Reading a minibinder interface on a polyketide synthase

A tyrosine on one of the target's helices offers both an aromatic ring for nonpolar contact and a hydroxyl for hydrogen bonding. The target is an Actinomycetes polyketide synthase, possibly just one domain of it, and the binder is a helical protein of 63 residues. All structures and effects here come from comparing computed models, with nothing measured.

Target sequence: MPVVFLTAYYALRVLAQVQPGESVLVHAAAGGVGMAAVQLARLWGLEVFATASRGKWDTLHTMGCDNTHVADSRTLAFEETFWLTTEGRGVDVVLNSLAGEFTDASLRLLPRGGRFIEMGKTEFGTPRSLPRTILGWPTGLST

Starting binder: EKSFAEFILEDQKNFLKNNKPSKKNVKKMKKFFEEQYKEYGEDDEEFKELHKDLMKLYKKYLQ

Folding the sequences together gives this model.
Amino acid sequence: MPVVFLTAYYALRVLAQVQPGESVLVHAAAGGVGMAAVQLARLWGLEVFATASRGKWDTLHTMGCDNTHVADSRTLAFEETFWLTTEGRGVDVVLNSLAGEFTDASLRLLPRGGRFIEMGKTEFGTPRSLPRTILGWPTGLST
Amino acid sequence: EKSFAEFILEDQKNFLKNNKPSKKNVKKMKKFFEEQYKEYGEDDEEFKELHKDLMKLYKKYLQ
């Protein structure tokens, strides 16, 4: 099985359990796993936000991401840009492959109940969901 | 014990049942999986079988 496709599928359907109408932020979206994730998410009816280095933005545009949904992966500007594009709603899911301050900025874009999926740092890492506080927030279903 | 290929097939069956995507969107999904098979699938018997089953699934939906 192709690792790139399986990684993206697993992150979106198994870990994040995405549904049509939700939104997803894909970091490093011009990489192999990122491109697969963008294409699958769009096919499944999600609103897709993406980061990549500016030299790779044409790749994102070809996949259907417009300029209000694309930001530079080498700066933190995506936080403000996507906050504005979503009019303060943020995103429902983050597929993260960036490190450090990018994690914090991404978490600030997740409303209560959003899902943060750690994809690893560009090495072969197994995606995993972030701690229970993101997914385990009380919804009134726990009783 | 189910393989991941078996999981993907069941997940796609459930996706079609639960979300009832438009036939236009399913045609795009079919094309995407065909492209993945052409790109990656030649030497993988499990992926070859998944591809066949997915194409059958989508063809039935599009009838």

That tyrosine is target Y9, met by binder I8, D11 and Q12 from the first helix. The binder's second helix lies against target F5, Q39, L40 and L43, while the following loop and third helix reach target M1 and P2. Each step makes a mutation in the baseline, the best design so far, and is compared with it.

Step 1. What does Q12R do? Binder Q12, in the first helix, hydrogen-bonds to target Y9.

Result: Predicted binding is far weaker, and the model finds no reliable placement for the binder. Arginine is longer and charged, and may not reproduce glutamine's bond.

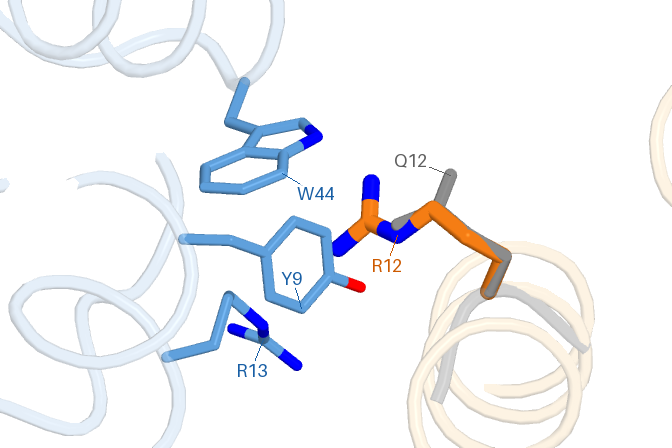
Q12R overlaid on the earlier pose near target Y9, R13 and W44, with the old side chain gray, the new one orange and target residues blue. Throughout, dashed lines are the polar contacts of just the one model drawn; only those that persist from model to model count as bonds in the text.

Step 2. How does I8K fare? Binder I8, a helical turn earlier, rests against target Y9.

Result: It ranks far lower, with no trustworthy pose. A flexible, charged lysine is probably a poor partner where a compact hydrocarbon meets the tyrosine.

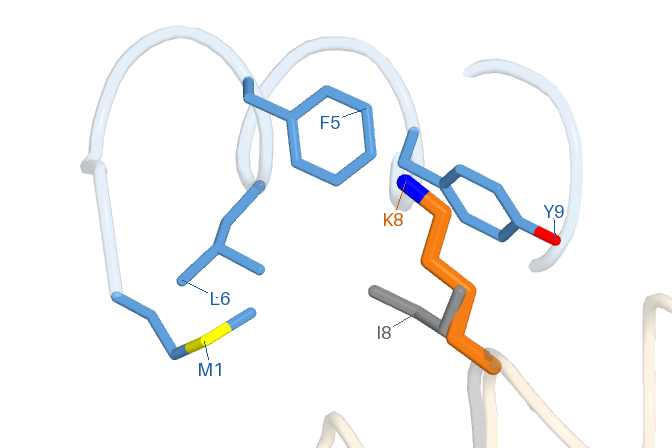
I8K overlaid on the earlier pose, with target F5, L6 and Y9.

Step 3. What follows from N25K? Binder N25, in the second helix, has no consistent target contact at this stage.

Result: The mutation is predicted to be harmful. Lysine only grazes target L43 and G45, while binder M29 gains contact with target W44. These contacts do not explain the decline.

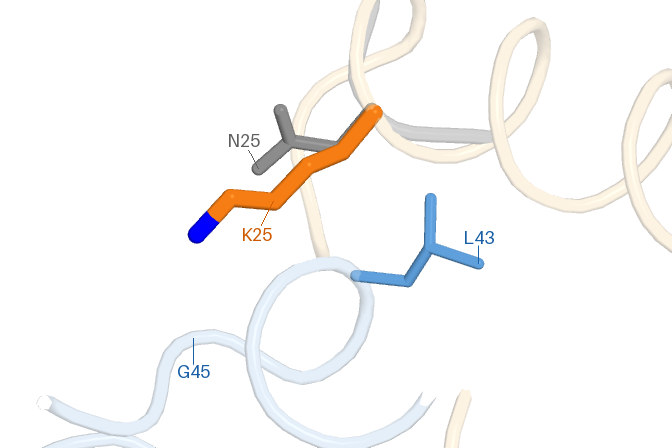
N25K beside target L43 and G45.

Step 4. What is the effect of Y40V? Binder Y40, in the loop after the second helix, lies against target P2.

Result: The variant is superior by the score and becomes the baseline. Valine touches both target M1 and P2, although binder F47 loses contact with P2. A smaller nonpolar side chain may fit more easily beside this end of the target chain.

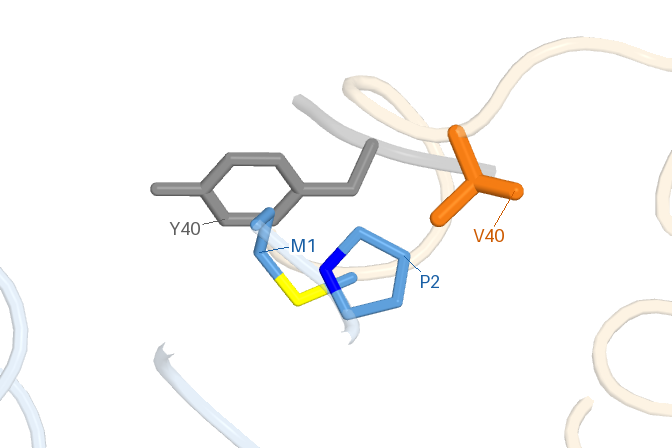
Y40V with target M1 and P2.

Step 5. What happens with F33L? Binder F33, in the second helix, presses against target F5.

Result: It scores far below the baseline, and the binder's position becomes uncertain. Leucine keeps the nonpolar character, so the shape of the phenyl ring seems to matter.

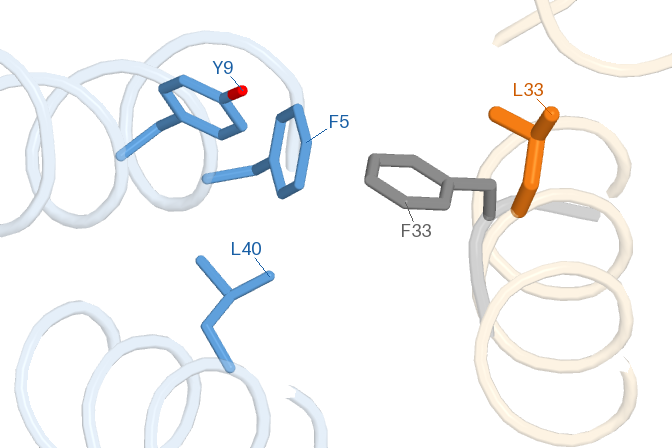
F33L overlaid on the earlier pose, with target F5, Y9 and L40.

Step 6. How does Q12E compare? Here the binder glutamine that hydrogen-bonds to target Y9 becomes an acid of similar size.

Result: Predicted binding is much weaker, with no dependable pose. Glutamate lacks the amide's hydrogen-bond donor and adds a negative charge beside binder D11. Since both charges fare badly here, a neutral amide appears to suit the position.

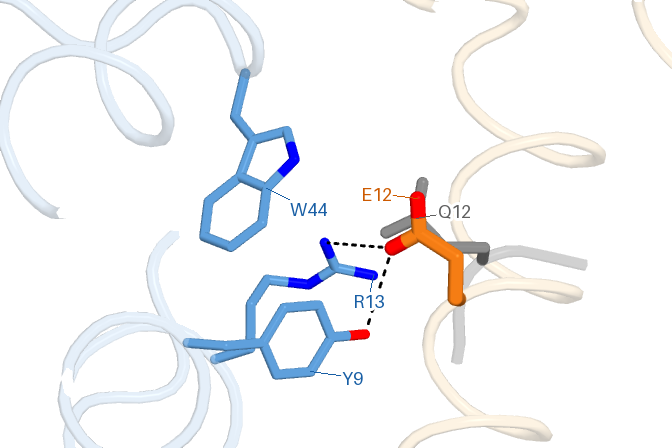
Q12E near target Y9, R13 and W44.

Step 7. What does Y37N change? Binder Y37, in the second helix, only brushes target M1.

Result: The design ranks far lower. Asparagine makes no lasting target contact, and binder F15 loses touch with target P20. The ring may support the local packing more than its faint contact suggests.

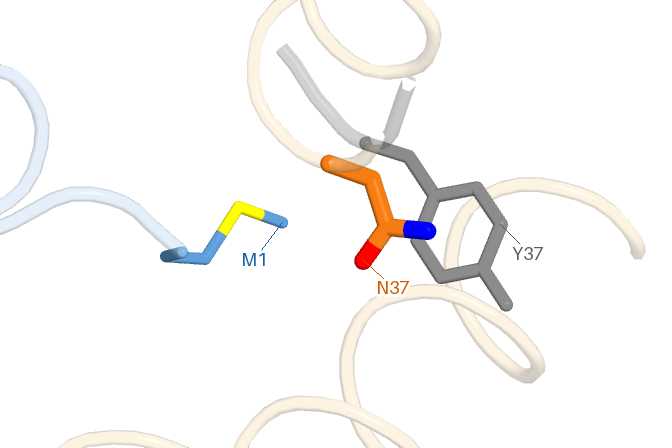
Y37N with target M1.

Step 8. Where does F47L rank? Binder F47, in the third helix, lies against target M1.

Result: It is inferior by the score. Leucine has no steady contact with the target, probably because it lacks the ring's reach toward the methionine.

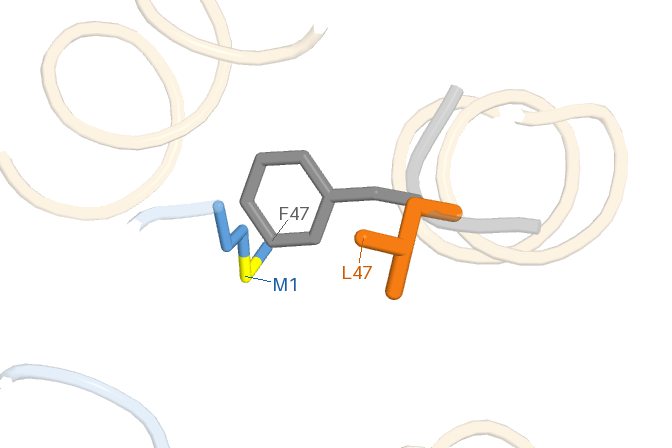
F47L with target M1.

Step 9. What comes of N25Q? In the current baseline, binder N25 hydrogen-bonds to the backbone of target L43.

Result: The mutation is predicted to be harmless but brings no clear gain, so asparagine stays. Glutamine makes the same backbone bond, suggesting that the amide matters more than the exact length.

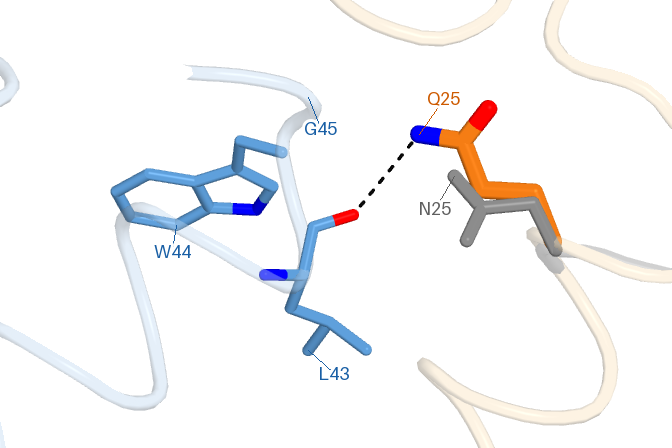
N25Q near target L43, W44 and G45, with the old binder overlaid on the new pose.

Step 10. How does Q36K perform? Binder Q36, in the second helix, sits against target F5.

Result: It scores far below the baseline, and the model cannot place the binder with confidence. A positive charge may be costly in this largely nonpolar patch.

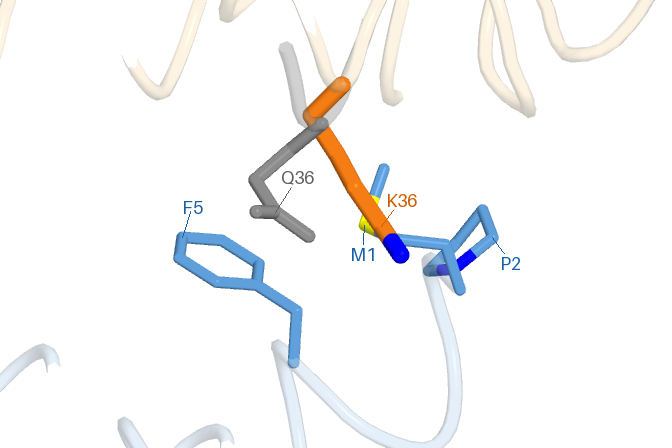
Q36K overlaid on the earlier pose, with target M1, P2 and F5.

Step 11. What does F15K do? Binder F15, in the first helix, contacts target P20 and W44.

Result: The mutation is predicted to be very harmful, leaving no credible pose. Lysine likely cannot replace a broad ring against proline and tryptophan, and it may also be repelled by nearby target R13.

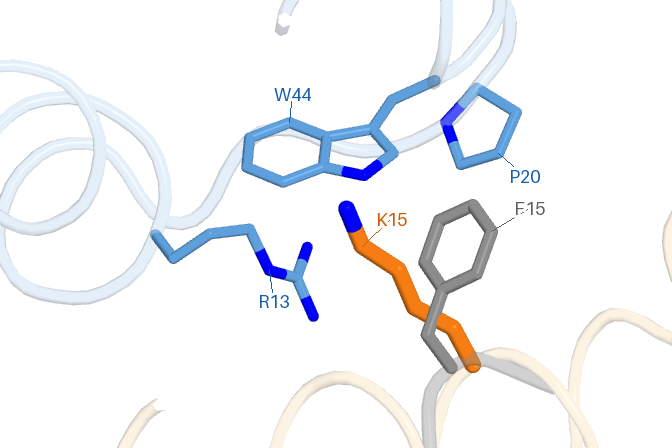
F15K overlaid on the earlier pose, with target R13, P20 and W44.

Step 12. What is the effect of F33W? This enlarges the binder ring that meets target F5.

Result: The variant ranks lower. Tryptophan still touches F5 and binder D44 picks up a hydrogen bond to the backbone of target M1, but binder Q36 loses its F5 contact. With leucine faring worse still, the space seems to favor an aromatic ring of phenylalanine's size.

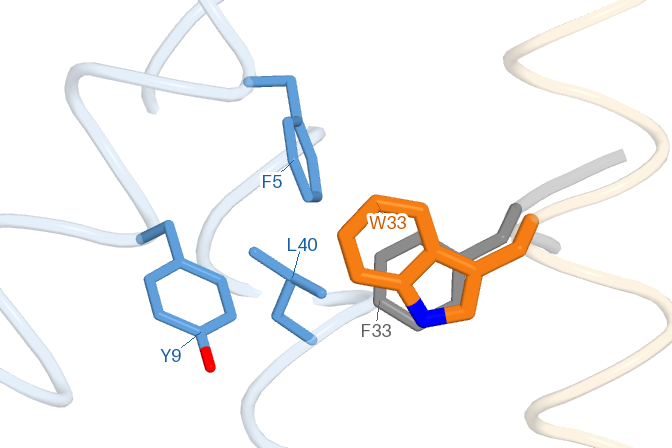
F33W with target F5, Y9 and L40.

Step 13. How does I8T fare? The binder isoleucine against target Y9 becomes a smaller, similarly branched residue.

Result: Predicted binding is far weaker, and no pose is reliable. Threonine has less nonpolar surface and adds a hydroxyl, so branching alone appears insufficient.

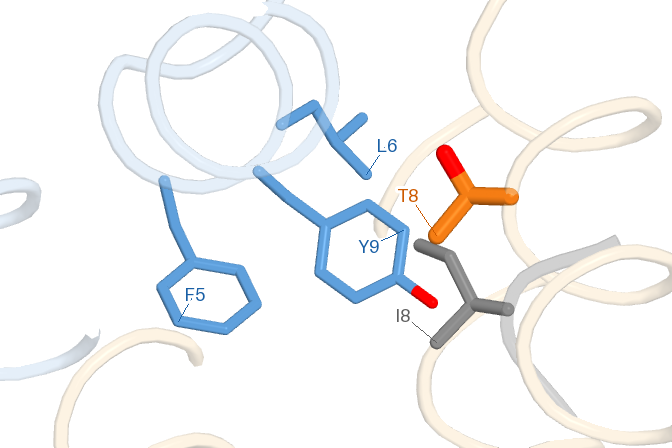
I8T overlaid on the earlier pose, with target F5, L6 and Y9.

Step 14. What happens with Y37F? Binder Y37, in marginal contact with target M1, loses its hydroxyl.

Result: The mutation is predicted to be helpful and joins Y40V in the baseline. The pose shifts, F37 settles against target P2 and F5, and binder F33 gains contact with target L40. A purely nonpolar ring probably enters this patch more readily than tyrosine, while asparagine offers no ring at all. Binder F15 again loses target P20, so that loss alone is unlikely to explain step 7.

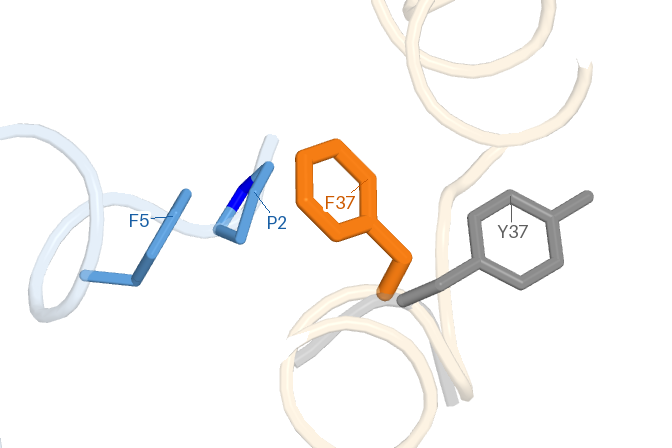
Y37F with target P2 and F5, the old binder overlaid on the new pose.

Step 15. How does I8L compare? Binder I8, against target Y9, is exchanged for its isomer.

Result: It is far inferior by the score, without a convincing pose. Leucine matches isoleucine in size and nonpolar character but branches farther out. Together with lysine and threonine, it suggests that this spot needs both isoleucine's shape and its chemistry.

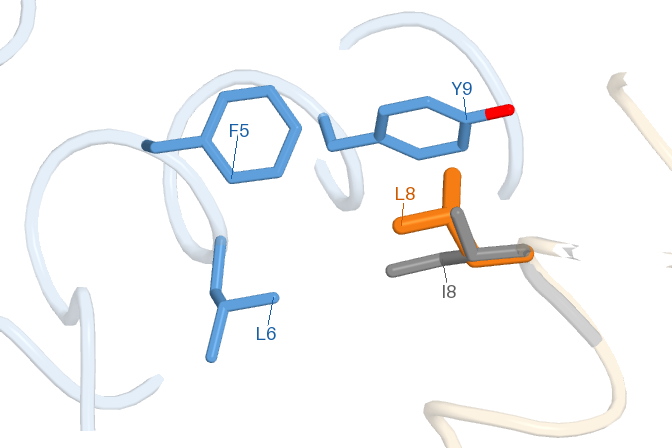
I8L overlaid on the earlier pose, with target F5, L6 and Y9.

Step 16. What follows from N25L? Binder N25 still hydrogen-bonds to the backbone of target L43.

Result: The design ranks far lower. Leucine touches L43, but its side chain cannot form the bond. As glutamine is tolerated and lysine is not, a neutral amide seems the best match.

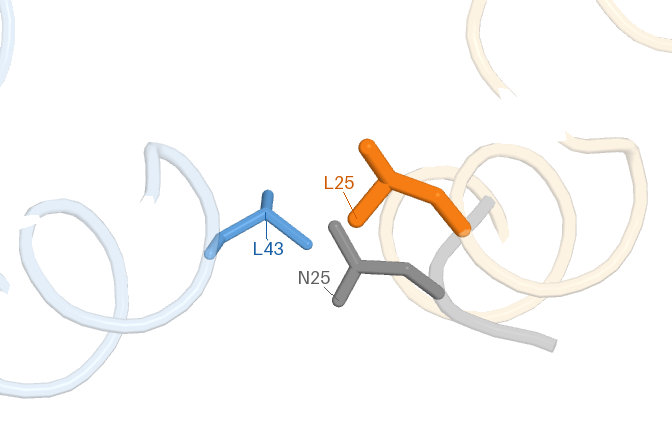
N25L beside target L43.

Step 17. What does F7L change? Binder F7, in the first helix, leans on target V14.

Result: It scores below the baseline. Leucine keeps the V14 contact, but the pose shifts. Binder D11, F15 and M29 gain contacts with target R13, P20 and W44 respectively, while binder F4 loses target Y9 and binder F37 loses target P2. The larger ring may hold the binder at a more favorable angle.

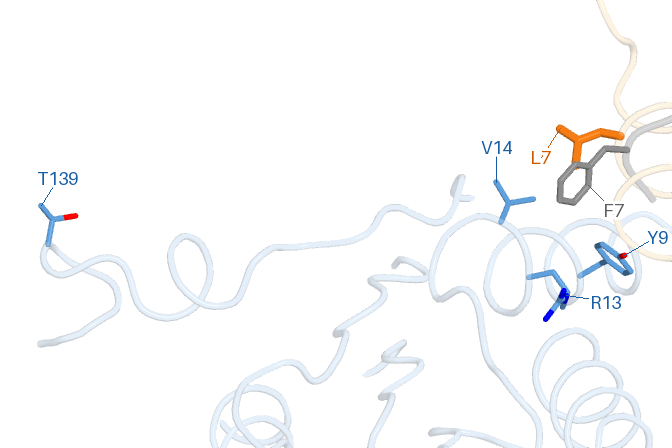
F7L with target Y9, R13, V14 and T139.

The best design overall is Y37F+Y40V. It ranks far above the start, and its interface is predicted with confidence.

Final binder: EKSFAEFILEDQKNFLKNNKPSKKNVKKMKKFFEEQFKEVGEDDEEFKELHKDLMKLYKKYLQ

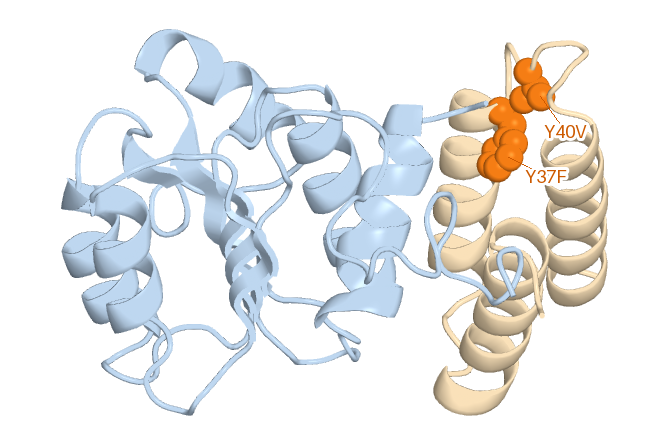
The whole final complex, with the target pale blue, the binder pale orange and the side chains that differ from the start as orange spheres.

Around target Y9, the predictions favor isoleucine at binder position 8 and glutamine at 12. They also favor phenylalanine at 7 against target V14 and at 15 against target W44. Binder D11 bonds to Y9 and forms a salt bridge with target R13, while binder F4 and F32 make broad nonpolar contacts, but none of these three is tested by mutation.

Around target M1, P2 and F5, the models prefer phenylalanine at binder positions 33, 37 and 47, neutral glutamine over lysine at 36, and a compact valine in the loop at 40. The backbone of target L43 is best met by an amide, asparagine or glutamine, at binder position 25.

The predictions argue against adding charge at binder positions 8, 12, 15, 25 and 36, and against enlarging the ring at 33. They also discourage treating leucine as a stand-in for isoleucine or phenylalanine, because this largely nonpolar surface appears to select for shape as well.